User: Which surface of the target, an AA1-like domain-containing protein from Lasiodiplodia, does this 69-residue minibinder cover?

Target: MHTTSFLTFFGLAVGTLAAPAPQIPADQASDNILPMEVYNLWWTTKNAIHFFVMDRNTNTTATCEAADVQAQQRYDCDTNARFFFNDDNSVLDIEWTWGKDITGSGTVETPLEIWTCVNATAQFEAGCLAGPLDVPFKIVS

Starting binder: RNYSREFLQALDLLLYLLKQIKKKYSSKEERKKALEEVLEAFSDFLKKQLSEEDIEELFERVREIFESQ

Structure prediction before any mutation:
Amino acid sequence: MHTTSFLTFFGLAVGTLAAPAPQIPADQASDNILPMEVYNLWWTTKNAIHFFVMDRNTNTTATCEAADVQAQQRYDCDTNARFFFNDDNSVLDIEWTWGKDITGSGTVETPLEIWTCVNATAQFEAGCLAGPLDVPFKIVS
Amino acid sequence: RNYSREFLQALDLLLYLLKQIKKKYSSKEERKKALEEVLEAFSDFLKKQLSEEDIEELFERVREIFESQ
Repeated sequence: MHTTSFLTFFGLAVGTLAAPAPQIPADQASDNILPMEVYNLWWTTKNAIHFFVMDRNTNTTATCEAADVQAQQRYDCDTNARFFFNDDNSVLDIEWTWGKDITGSGTVETPLEIWTCVNATAQFEAGCLAGPLDVPFKIVS
Repeated sequence: RNYSREFLQALDLLLYLLKQIKKKYSSKEERKKALEEVLEAFSDFLKKQLSEEDIEELFERVREIFESQ
């Protein structure tokens, strides 16, 4: 699973938006955090990645992407979330921050059998897609 | 209309792809050709989540959105 797509990472929402971060409702206990959902996980032959993370707790969706994903490298999504893959790209780690100081995290396995591969087009390089995946989540700070 | 979660997620994917096509191509003719090629290329993934009837409706909605721009 490698290689660059024609996606641009300049002008990501993190750098262009001043929207307030969503808050966890005050009546949710930390052990009552709903799983996050990763969907449309798209990994190209030039090692570009794109996916969505939906926070079921606040009904908020982040768009996550990177042009050339490196194992163990953290990447910021357009809002709230960060992600990385482990050494062999078999586990996706998601971190989500609500407001300034509440952070949760979770992991999900990405084994080879979940992927459906798509041939290259004139516009997009070849790649594979997976999801939706549930990401069990817990507060870590 | 009450669209399923799977339908709305598929729409998210296709709208993202449309954005990328529009960034790459400026002519409507090139954009339309690119759209149809992408719809065909991604259909195997979408068939794992949606019925053929839902895929037909999804593609028609995407074409309508694309042509309105």

Model: Its first two helices cover strands bearing target Y39, W42 and L129, and a loop bearing Q123 and F124. The structures are models, and every effect on binding comes from computation, not experiment.

User: Binder Y16 touches target W42 and H50, Q20 touches target F124, and F42 touches target W42, V118 and L129. Is Y16->N + Q20->W + F42->T an upgrade?

Model: No, a predicted downgrade. W20 keeps target F124, but N16 only grazes target F52 and T42 reaches only target L129. Removing two rings from around target W42 probably costs hydrophobic packing.

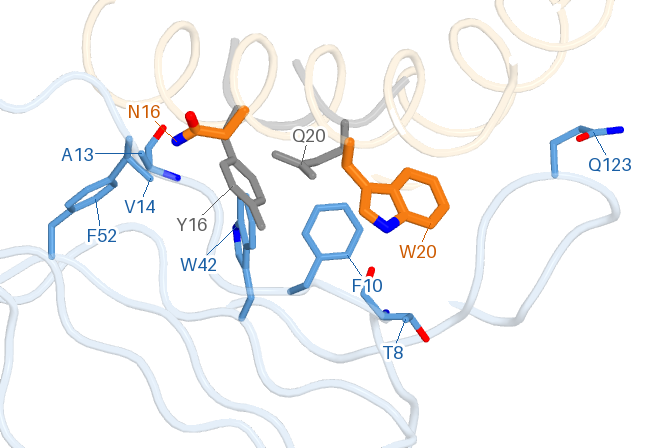
Q20->W and Y16->N near target W42, F52 and Q123, with old side chains gray, new ones orange and target residues blue. The close-ups each come from a single predicted structure, whose polar contacts are dashed; the description keeps to bonds found in a majority of the models.

User: Back on the starting binder, L17 contacts target W42 and F124, Q20 target F124, and A34 target Q123. Should L17->D + Q20->M + A34->W keep, gain or lose binding?

Model: It is expected to lose heavily. W34 still meets target Q123, but M20 has no stable partner and D17 loses target W42. A carboxylate likely suits this aromatic patch poorly.

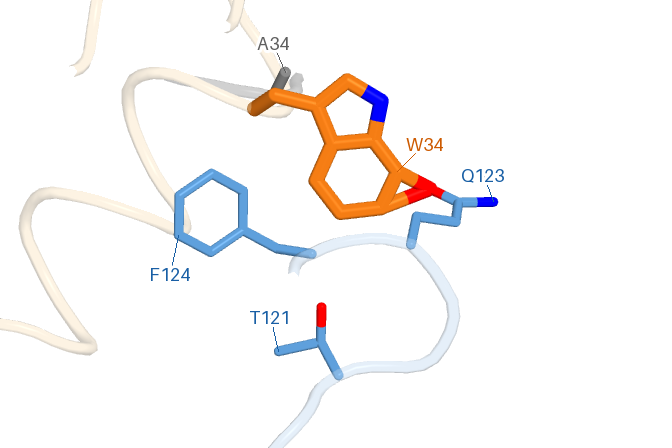
A34->W beside target T121, Q123 and F124.

User: R5 forms a salt bridge with target E37, L13 touches target N40 and L129, and F42 lies against target W42. Does R5->D + L13->F + F42->Y improve binding?

Model: No, predicted binding is far worse, and the binder cannot be placed reliably. D5 could repel target E37, though the other mutations may contribute.

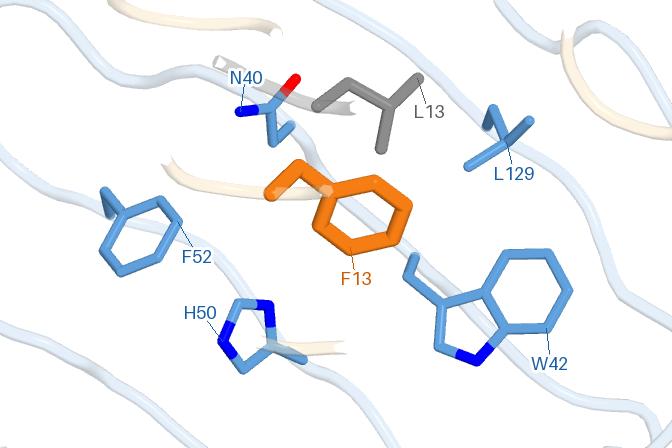
L13->F near target N40, W42 and L129.

User: L17 touches target W42 and F124, Y25 touches target Q123, and Q49 hydrogen-bonds to the target's G131 backbone. Would binding be better or worse after L17->F + Y25->F + Q49->L?

Model: Better, in the prediction, so all three carry forward. F17 rests on target W42 and F25 on target Q123, while L49 only brushes the target and D12 loses its contacts. Ring-to-ring packing may help, but the contacts don't clearly explain the gain.

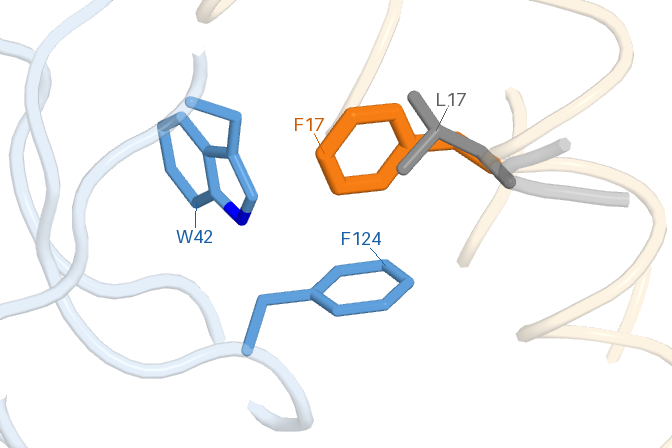
L17->F beside target W42 and F124.

User: L13 contacts target N40 and L129, K24 now hydrogen-bonds to the target's Q123 backbone, and D44 grazes target T116. Is L13->M + K24->R + D44->R predicted to beat the best design so far?

Model: No, it is predicted worse. M13 keeps both partners, and R24 and R44 add hydrogen bonds to the backbone of target A122 and C117, respectively. The contacts leave this loss unexplained.

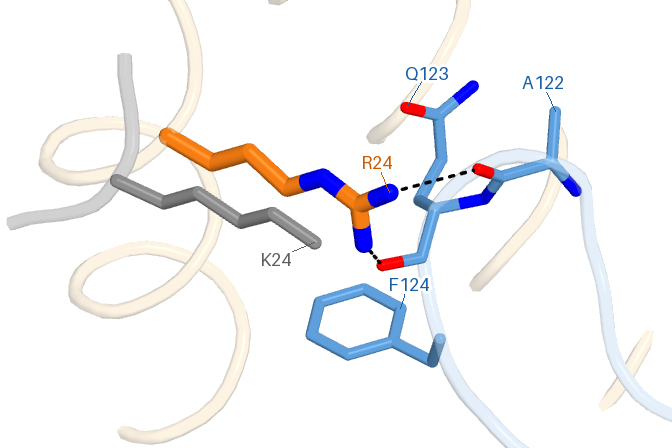
K24->R beside target A122, Q123 and F124.

User: N2 and L39 have no stable target partners, while F45 touches target T116, L129 and A130. Is N2->V + L39->F + F45->I an upgrade?

Model: Yes, a predicted upgrade, and all three stay. V2 and F39 remain off the interface, I45 keeps target T116 and L129, and D12 regains target Y39 and F52. Smaller isoleucine may let the helices settle better, though its effect isn't isolated.

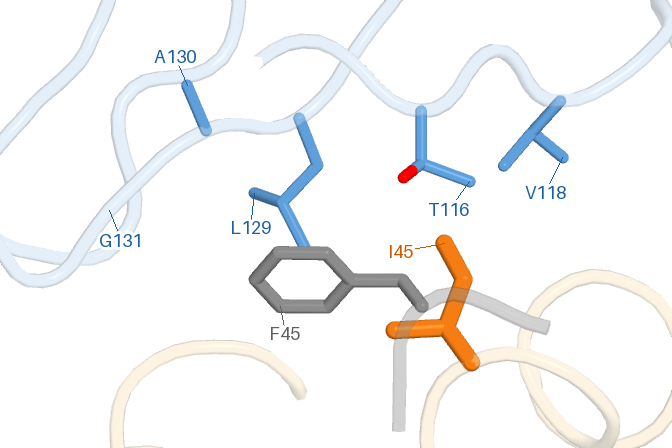
F45->I near target T116, V118 and L129.

User: I21 touches target F124, binder E37 skims target T121 to Q123, and A41 skims target V118 and T121. What is expected of I21->V + E37->L + A41->L?

Model: A large predicted loss of binding, with no dependable placement. Valine may loosen packing on target F124, or leucine may suit the polar loop residues poorly.

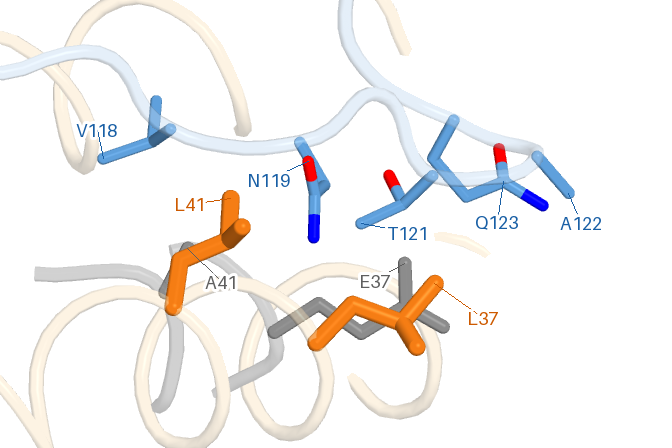
E37->L and A41->L near target V118, T121 and Q123.

User: D12 hydrogen-bonds to target Y39 and touches target F52, F25 meets target Q123, and V38 meets target F124. Does D12->G + F25->H + V38->A improve binding?

Model: No, it is predicted to be much worse, and the model finds no convincing complex. Glycine removes the hydrogen-bonding side chain and may destabilize the helix, while alanine offers target F124 less surface.

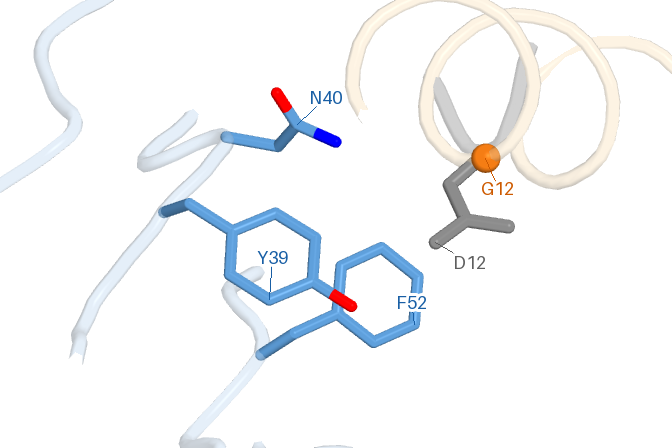
D12->G beside target Y39, N40 and F52.

User: E6 has no regular target contact, D12 contacts target Y39 and F52, and Y16 touches target W42 and H50. Is binding better or worse after E6->S + D12->H + Y16->L?

Model: Much worse, by prediction. S6 stays free and H12 preserves the aspartate's contacts, but L16 loses both partners. As with asparagine earlier, the shorter side chain probably lacks tyrosine's reach.

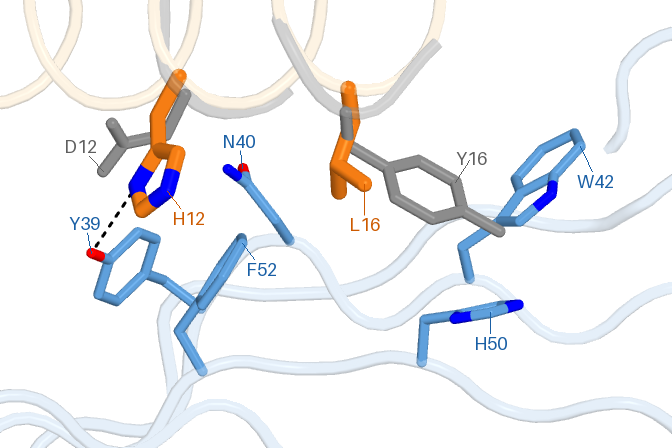
D12->H and Y16->L near target Y39, W42, H50 and F52.

User: Q20 now grazes target F124, F25 touches target Q123, and I55 sits off the interface. Is Q20->E + F25->Y + I55->V predicted to be the better binder?

Model: No, it is predicted far worse, with its position uncertain. The starting binder accommodated Y25, so suspicion falls on a charge beside target F124 or looser packing within the binder at V55.

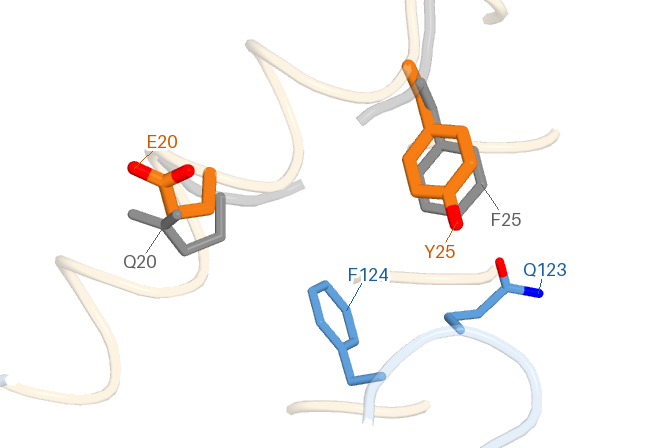
F25->Y and Q20->E, laid onto the earlier design's pose, beside target Q123 and F124.

User: E6 lacks a target partner, F25 touches target Q123, and A41 just reaches target V118 and T121. Is E6->D + F25->M + A41->M an upgrade on the best design so far?

Model: Yes, it is a predicted upgrade, and all three carry forward. D6 stays free, M25 keeps target Q123, and M41 nestles against target W42, V118 and T121. Flexible methionine plausibly fills space that alanine leaves empty. Q20 and K24 also gain packing on target F124.

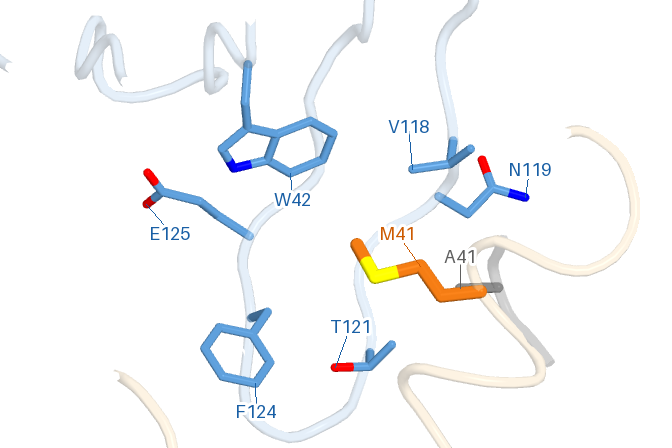
A41->M among target W42, V118, T121 and F124.

User: D12 contacts target Y39 and F52, F17 now touches target W42 and F124, and I45 touches target T116, V118 and L129. Should D12->R + F17->E + I45->E keep, gain or lose binding?

Model: It is expected to lose a great deal, and no trustworthy pose emerges. Burying two carboxylates against hydrophobic surfaces is probably costly, and arginine may crowd target Y39.

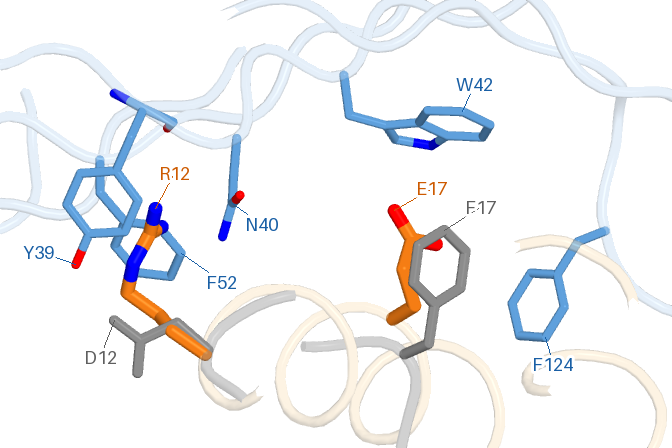
D12->R and F17->E, laid onto the earlier design's pose, near target Y39, W42, F52 and F124.

User: F17 and I45 have those same partners, and K24 contacts target Q123 and F124. Does F17->M + K24->G + I45->V improve binding?

Model: No, predicted binding is worse. M17 keeps both aromatic partners, but G24 loses hold of the loop and V45 retains only target L129. The two shortened residues likely cover too little.

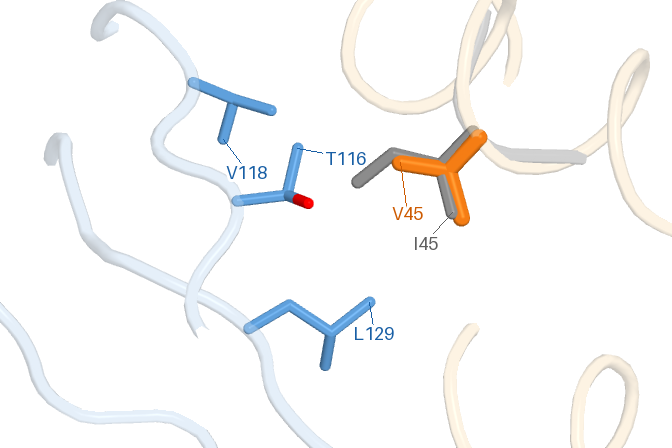
I45->V beside target T116, V118 and L129.

User: R5 pairs with target E37, F17 touches target W42 and F124, and the binder's own E37 touches target T121. Would binding be better or worse after R5->E + F17->L + E37->Q?

Model: Far worse, the prediction says. Q37 gains a hydrogen bond to target T121, but E5 puts negative charge near target E37 and L17 only grazes the two rings. Repulsion and thinner packing probably outweigh the new bond.

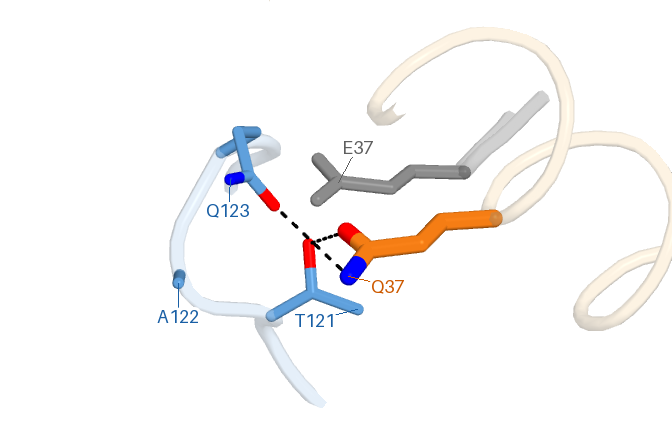
Binder E37->Q beside target T121, A122 and Q123.

User: L13 touches target N40 and L129, M25 target Q123, and binder E37 target T121. Is L13->Y + M25->A + E37->D predicted to bind better?

Model: No, much worse. Y13 adds hydrogen bonds to the backbone of target L41 and A130, and D37 keeps target T121, but A25 loses contact. Q9 also loses target E37, Y39 and N40, suggesting that bulky tyrosine displaces that end of the helix.

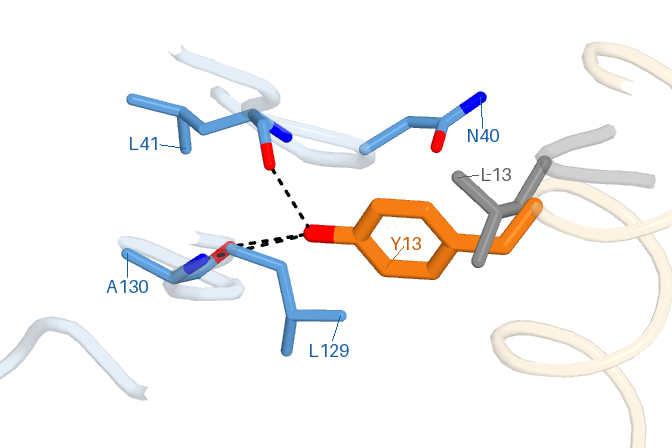
L13->Y among target N40, L41, L129 and A130.

User: R5 pairs with target E37, L13 touches target N40 and L129, and I45 touches target T116, V118 and L129. Is R5->Q + L13->E + I45->V an upgrade?

Model: No, a large predicted downgrade, without a reliable pose. Glutamine cannot form the salt bridge, and glutamate likely sits badly against target L129.

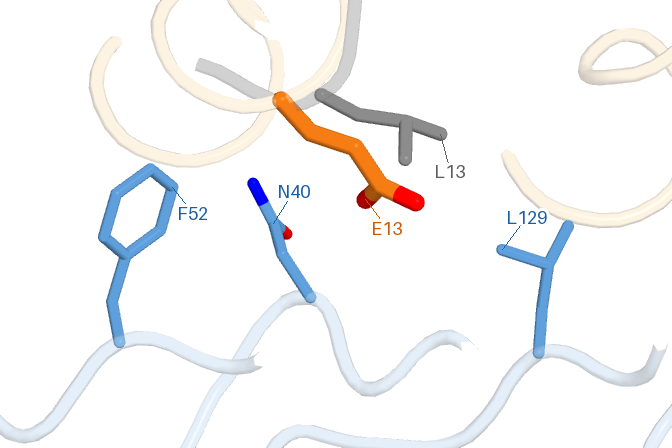
L13->E near target N40, F52 and L129.

User: Which design is best overall?

Model: The one carrying N2->V + E6->D + L17->F + Y25->M + L39->F + A41->M + F45->I + Q49->L. It is predicted to bind far better than the start, with a confidently modelled interface.

Final binder: RVYSRDFLQALDLLLYFLKQIKKKMSSKEERKKALEEVFEMFSDILKKLLSEEDIEELFERVREIFESQ

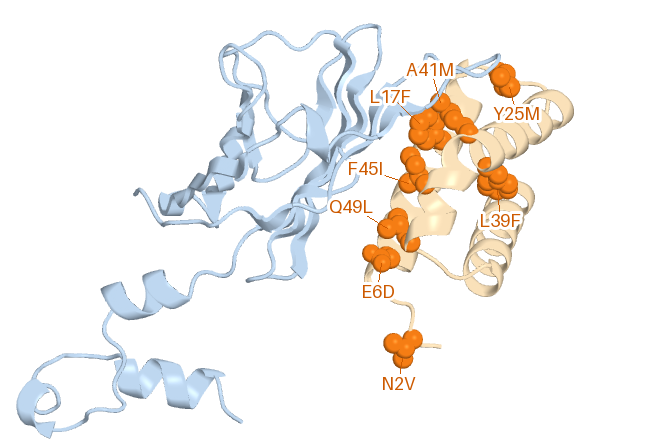
The final complex, with the target pale blue, the binder pale orange and side chains differing from the start as orange spheres.

User: What does this target want from a binder?

Model: The predictions favor a hydrophobic center, with binder F17, M41 and F42 around target W42, I21 and V38 against target F124, and L13 and I45 against target L129. Position 16 seems to need tyrosine's reach to target H50. At the edges, they favor positive R5 opposite target E37, hydrogen-bonding Q9 and D12 around target Y39, and long K24 and M25 along target Q123.

They disfavor acids at binder positions 5, 13, 17 and 45, rings at 13, and shorter side chains at 16, 24 and 45. Extra hydrogen bonds do not guarantee a predicted gain. Every candidate combines mutations, so these preferences remain inferences.